# Tuning a nanobody against a DUF4252 domain protein

The target is a DUF4252 domain-containing protein from unclassified Ignavibacteria, and the sequence shown may be a single domain of it.

Target sequence: MKYGKFLVIFIILFTFSAFAQNEYSKEPGYFNFGDLSMFEQGDGVTEVFLESNILQLVATVTEDEEPELSAMLNGLQLVKVNVFEVSDKNENGLRNKIDDLDKKLVSQKWDRIVRTKGGEEVVNVYIKTSGKKDIEGLVVTTLDKSGEAVFVNIVGIIDLKKIGKLGAKFDIPTLDKIDKQ

The binder is a 124-residue nanobody (VHH), numbered sequentially along its chain rather than by an antibody scheme.

Starting binder: QVQLQESGGGLVQTGGSLRLSCKASGRSFFLLTMAWSRQAPGKQREFVASIQLVGGYTYYSGSVKGRFTVSRDNAKETVYLQMNDLKPEDSAVYYCAADMGLPDDDDLSKYDYWGRGTQVTVSS

Here is the predicted structure of the unmutated complex.
């Protein structure tokens, strides 16, 4: 019975990735980060995957106190976050992945609005627009040399003014700081 | 804490030219649109031109289209307004505005950040 439990967990994780790709691959704001399993080490891995049903539930309970955040949550289809601890073993691999993702994002016509290089912290922000009126997708990649690497994709109609509040509401690293001065 | 500072205003003869600059400072990572507006004494503030800092899309009010050109230098975080063939009715305080979103072309109510303005005076 032990092998059956491990096989079910492995199959669920593998099919989850394939299912998510198929369901959202037609959305203009979706971005597939590809295989991130090589960066998973120990207990320092977190994955957040919030679909519209959960986002709408949170929007409903948020409406009275934060009506503008509630309105944005109702327009989102997916919030996807991967968090990895940075170590001497994985830092160079994570930096290479971030650079590779930058090339892929630009080739897929994402607009880079933030790019920092060097030092202890790297932050890149990309948006996908539809004409001149809507932001339909957000990608954030970050690396803190002494902390964490964070990969974020938000799919749906995005208001950048509310991304910090969204990050705080769901305890998503780096998003809660992204629009603060 | 985005701060906008206009410069380049002054006195010019009818038919002359001026170039206004608006420099953004502070933590301005997410400004996606910048615009110019103007206000003459006793009149409401009116839209002049806008530019999206991603993609470079521009929009002009009918009264300045063909005479004014908005442009950007993202490395300097600066937007320019080249004003040619100036007329006395172009005399106003010119204000720079910025927003983190993509406002409708002439909707000044959607801009969150505003400069203090620079005076343009066109003499007859």

The site on the target spans strand residues (D111, I113, V114, V125, I127, T129, K133 to I135), helical residues (L160, K161, I178 to K180) and loop residues (G131, K132, Q181). Every structure and effect on binding described here comes from computation, not experiment.

Each mutant is made from the current lead and compared with it. The starting binder is the first lead.

## Mutant 1: S28T and F30L

Do S28T and F30L together hurt predicted binding?

Result: Yes, the model expects weaker binding, and the lead stays. In the binder's CDR1, S28 has no stable contact, while F30 rests against the target's hydrophobic V114, V125 and I178. The mutant cannot be placed reliably, so its contacts are unknown. Leucine may fill this patch less well than an aromatic ring, but the two mutations are not separated.

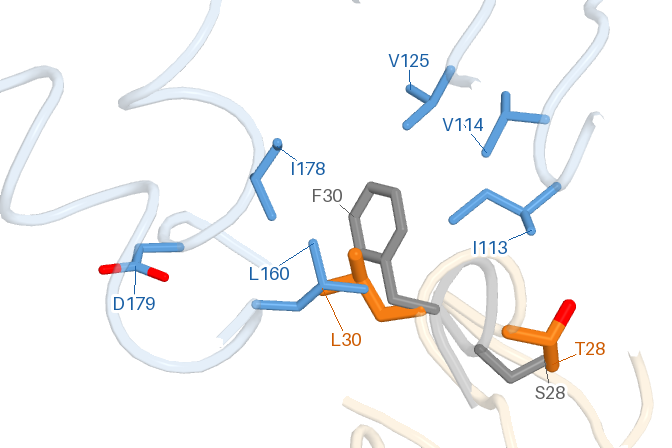
F30L and S28T near target I113, V114, V125, L160, I178 and D179, with old side chains gray, new ones orange and target residues blue. Only one of the repeated predictions is pictured each time, with dashes for its possible hydrogen bonds; some don't hold up in repeat predictions, and the text doesn't count them.

## Mutant 2: D99V

Does the D99V mutant gain or lose predicted affinity?

Result: It loses predicted affinity and is dropped. D99, in the binder's CDR3, forms a salt bridge with target K161, which uncharged valine cannot do. The model finds no dependable arrangement for the mutant, so the bridge may help hold the starting binder in place.

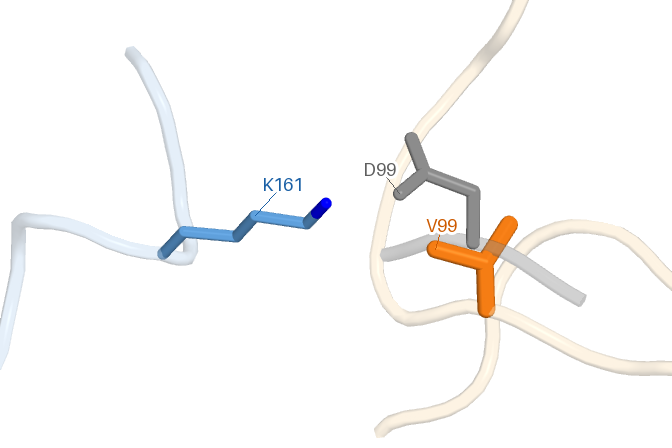
D99V beside target K161.

## Mutant 3: F29S and G55H

How does modelled binding shift, if at all, with F29S and G55H?

Result: It shifts sharply upward, and this mutant becomes the current lead. In CDR1, F29 lies against target V114, whereas the small S29 only grazes I113 and V114. In CDR2, G55 has no lasting contact, but H55 meets target D111 and hydrogen-bonds to it, a natural pairing of a donor with a carboxylate.

Elsewhere, binder R27 loses its hydrogen bond to target Q181, and binder D104 its salt bridge with target K133. This comparison alone cannot assign the gain to either mutation.

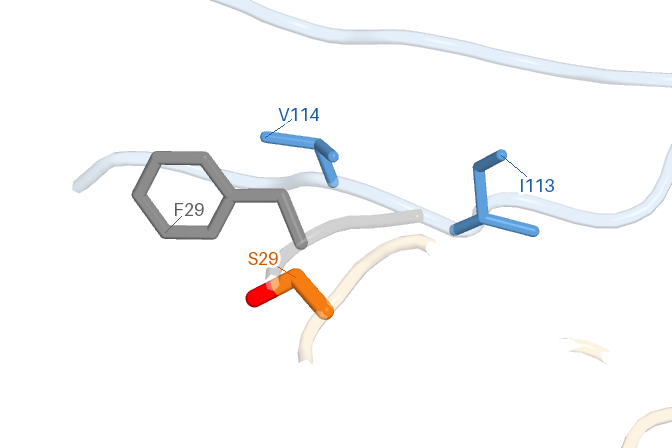
F29S beside target I113 and V114.

## Mutant 4: Y57K

How does Y57K alter the predicted interaction?

Result: The predicted interaction is greatly diminished, and the mutation is discarded. Y57, in CDR2, leans on target K132, while K57 finds no consistent partner. Binder Q52 also loses its hydrogen bond to the K132 backbone, and binder M100 leaves target L160, although binder D105 gains a salt bridge with target K133. A ring can support a lysine's long carbon chain, whereas another lysine probably repels it.

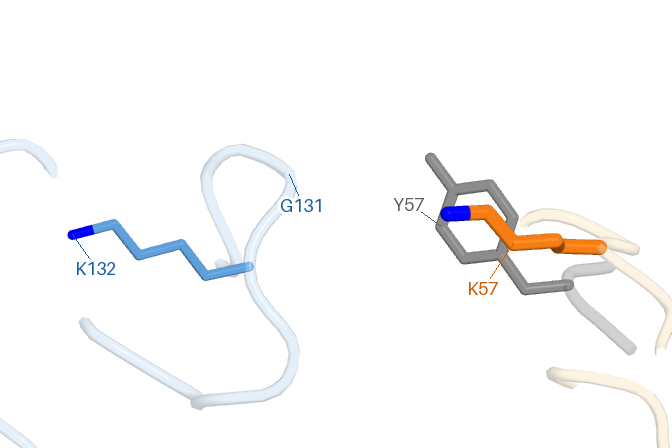
Y57K near target G131 and K132.

## Mutant 5: L32W and K110Y

Do the predictions make the L32W and K110Y mutant worth pursuing?

Result: No, it is expected to bind much worse. L32, in CDR1, nestles among target I127, I135 and L160, while K110, in CDR3, only brushes target K161. The mutant's position on the target is uncertain. Tryptophan may be too bulky for the space leucine occupies, though K110Y could also be responsible.

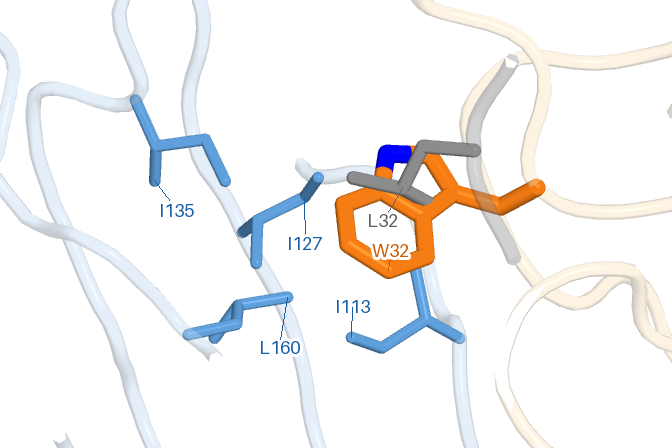
L32W among target I113, I127, I135 and L160.

## Mutant 6: F30L and D112P

Do F30L and D112P together hurt modelled binding?

Result: Yes, modelled binding suffers badly, and the lead is unchanged. Binder F30 covers target I113, V114, V125 and I178, and D112, in CDR3, makes a salt bridge with target K161. No trustworthy complex emerges for the mutant. Proline removes the charge and restricts the backbone, while leucine offers less hydrophobic surface. Both mutants containing F30L fare poorly, but neither tests it alone.

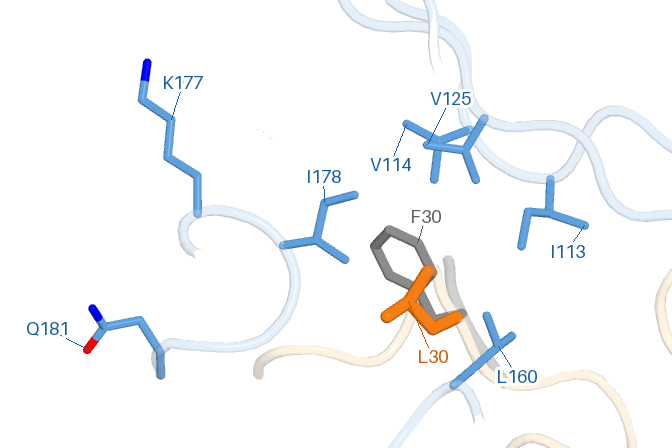
F30L near target I113, V114, V125, L160, K177, I178 and Q181.

## Mutant 7: P103R

Does P103R gain or lose affinity in the model?

Result: It gains predicted affinity and becomes the current lead. P103, in CDR3, has no stable contact. R103 sits near target K161, a pairing of like charges that does not explain the gain. However, neighbouring binder L102 picks up contacts with target K132 and I135, so replacing the rigid proline may let the loop settle more closely.

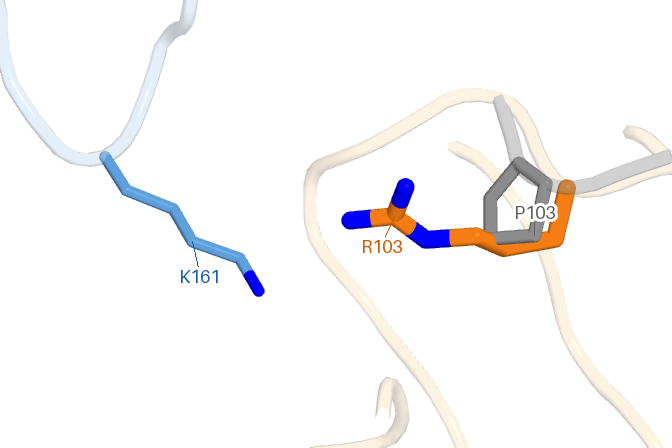
P103R near target K161.

## Mutant 8: V54I

Does V54I shift predicted binding in either direction?

Result: It hardly shifts in the model, so valine stays. Either side chain at this CDR2 position rests against target D111. An extra carbon presumably offers little to a charged partner.

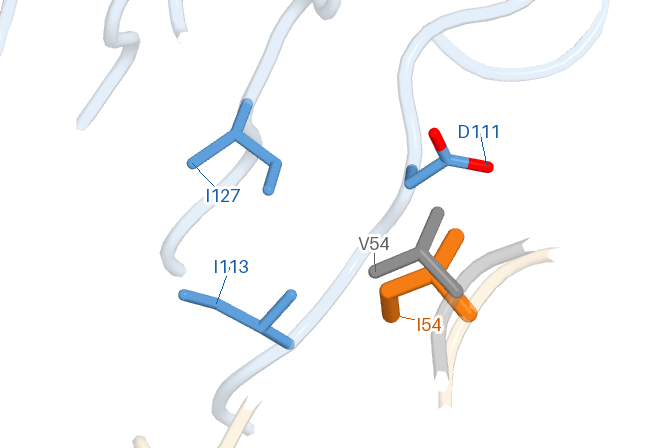
V54I near target D111, I113 and I127.

## Mutant 9: L102D

What does L102D do to the computed interaction?

Result: The computed interaction is severely diminished, and the lead is retained. L102, in CDR3, fits against target T129, K132, K133, D134 and I135. With aspartate, the model cannot settle on a binding position. Despite the nearby lysines, this spot seems to need nonpolar bulk, and a carboxylate could be costly to bury near target D134 and I135.

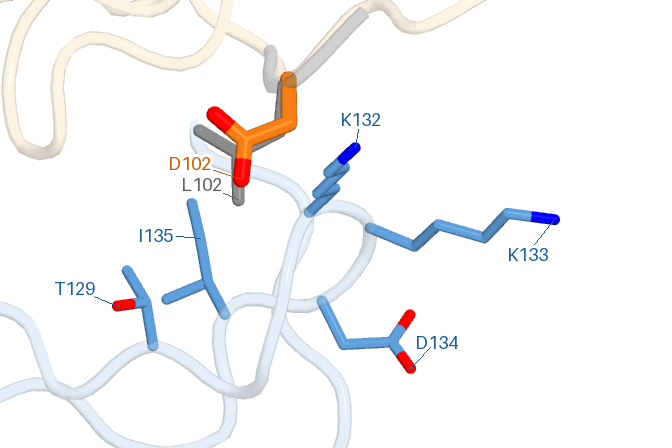
L102D, with the mutant overlaid on the earlier design's pose, near target T129, K132, K133, D134 and I135.

## Mutant 10: D104A

Is D104A worth pursuing for predicted binding?

Result: No, it is predicted to bind worse. D104, in CDR3, lies along target K132 and K133, and alanine keeps neither contact. Binder H55 now reaches target T129, and binder R103 moves from target K161 to K133, but binder L32 loses target I127. Aspartate's reach and negative charge probably suit this lysine pair even without a salt bridge.

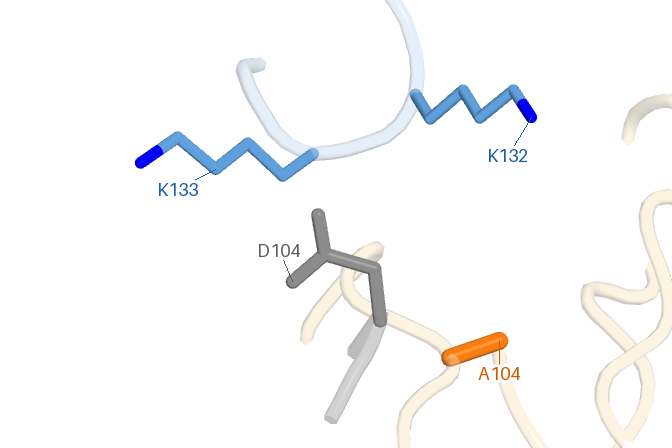
D104A beside target K132 and K133.

## Mutant 11: S29F

Does S29F hurt the binder's predicted binding?

Result: Yes, predicted binding weakens, so serine stays. The restored CDR1 phenylalanine presses against target V114, where serine only skims I113 and V114. The contacts do not explain the loss, though the ring may crowd the loop. This reversal isolates position 29 and suggests that F29S contributes to the gain in mutant 3. G55H's own share remains unknown.

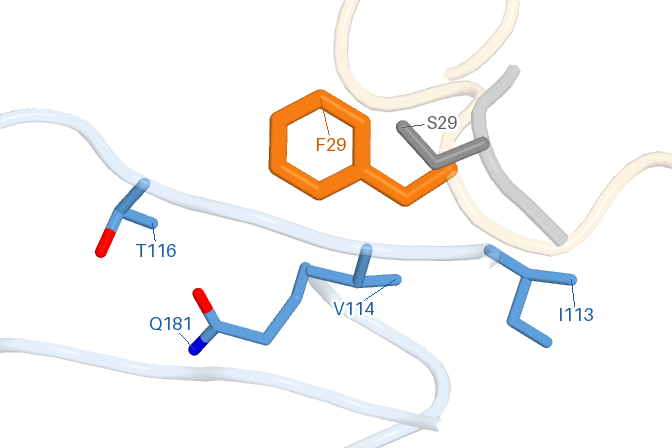
S29F near target I113, V114, T116 and Q181.

## Mutant 12: R27K

Is R27K expected to gain or lose affinity?

Result: Neither; predicted affinity is about the same, and the lead stays. In the current lead, R27 of CDR1 touches target K180 and Q181 and hydrogen-bonds to the K180 backbone. Lysine keeps the contacts without the bond, which therefore seems to matter little.

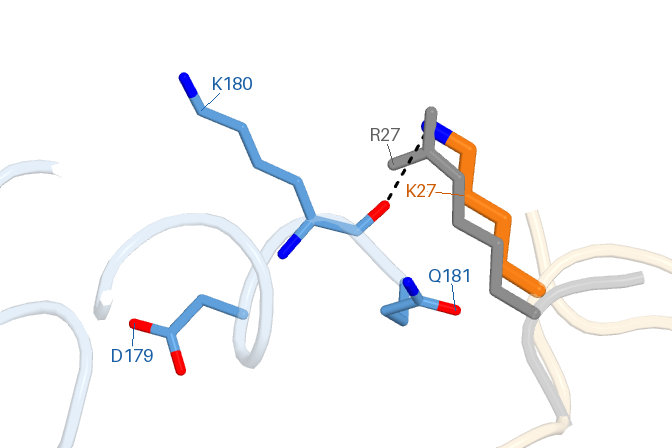
R27K near target D179, K180 and Q181.

## Mutant 13: R27P

How does computed binding shift, if at all, with R27P?

Result: Computed binding shifts upward, and this mutant becomes the current lead. Proline gives up arginine's backbone hydrogen bond and closer contacts, making only glancing contact with target D179, K180 and Q181. It may help by stiffening CDR1 or by removing a positive charge near target K180. Lysine, which does neither, brings no gain.

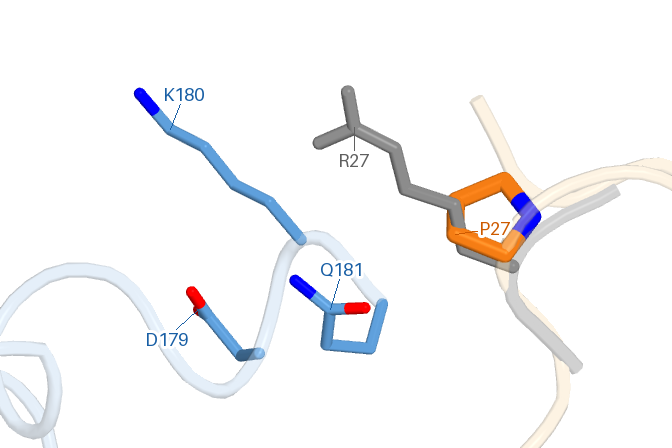
R27P near target D179, K180 and Q181.

## Mutant 14: V54I

With P27 in place, how does V54I alter the modelled interaction?

Result: It leaves the modelled interaction essentially unaltered, and valine is kept. Isoleucine retains valine's contact with target D111 and also reaches target I113, but the added hydrophobic contact appears too marginal to matter.

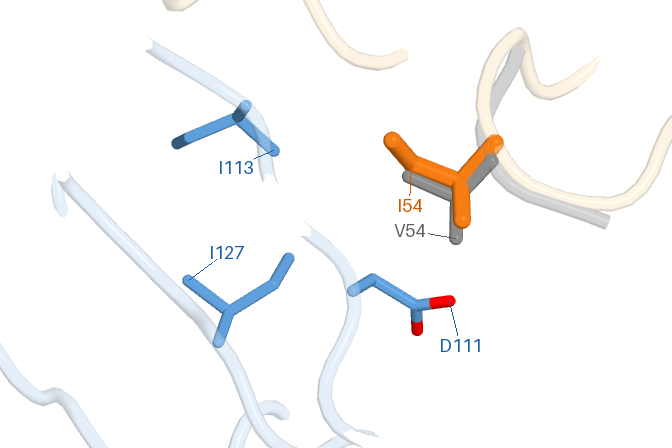
V54I beside target D111, I113 and I127.

## Mutant 15: D99V

Is D99V worth pursuing in the current lead?

Result: Not for binding, which is predicted to be about the same, so aspartate stays. The salt bridge with target K161 gives way to a faint contact. Binder L32, M100 and L102 also lose contact with target I127, L160 and D134, respectively. The same mutation weakens predicted binding in mutant 2, so the mutations adopted since may make the interface less dependent on this bridge.

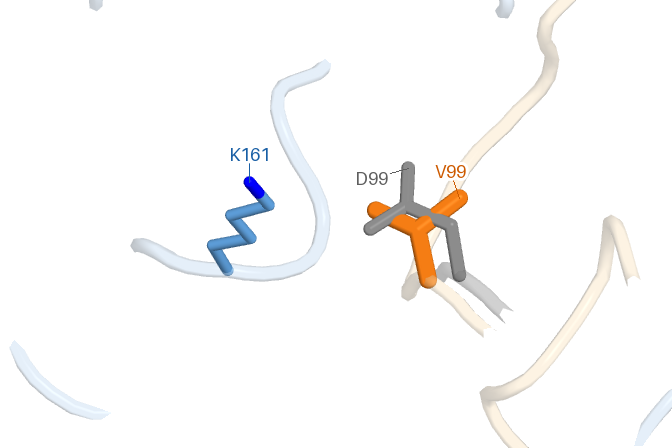
D99V next to target K161.

## The final design

The best design is mutant 13, which carries R27P, F29S, G55H and P103R. Its predicted binding is far better than that of the starting binder, and its interface is modelled with confidence.

Final binder: QVQLQESGGGLVQTGGSLRLSCKASGPSSFLLTMAWSRQAPGKQREFVASIQLVHGYTYYSGSVKGRFTVSRDNAKETVYLQMNDLKPEDSAVYYCAADMGLRDDDDLSKYDYWGRGTQVTVSS

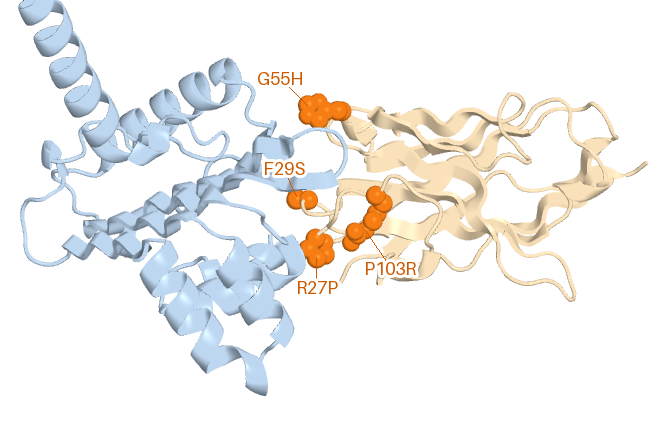
The whole final complex, with the target pale blue, the binder pale orange and the side chains that differ from the start as orange spheres.

## What this target wants from a binder

The predictions favor a hydrophobic core. Binder F30 covers target V114, V125, L160 and I178, binder L32 meets I127, I135 and L160, and binder M100 lies on L160 and K161. Binder L102 supplies nonpolar bulk between target T129 and I135. The case for L102 rests on a single mutation, that for F30 and L32 on paired mutations, and that for M100 on contacts alone.

Around this core, the predictions favor aromatic or acidic partners for the target's lysines: Y57 and D104 at K132 and K133, and D112 and D99 at K161, although D99 is replaceable in the final design. Binder Q52 hydrogen-bonds to the target's K132 backbone, and binder H55 to target D111. Proline at binder position 27, a small serine at 29 and arginine rather than proline at 103 are also preferred, perhaps for their effects on loop shape. Position 54 accepts valine or isoleucine.

The predictions argue against lysine at 57, aspartate at 102, alanine at 104 and phenylalanine at 29. They also suggest caution with F30L, L32W and D112P, each tested only alongside another mutation.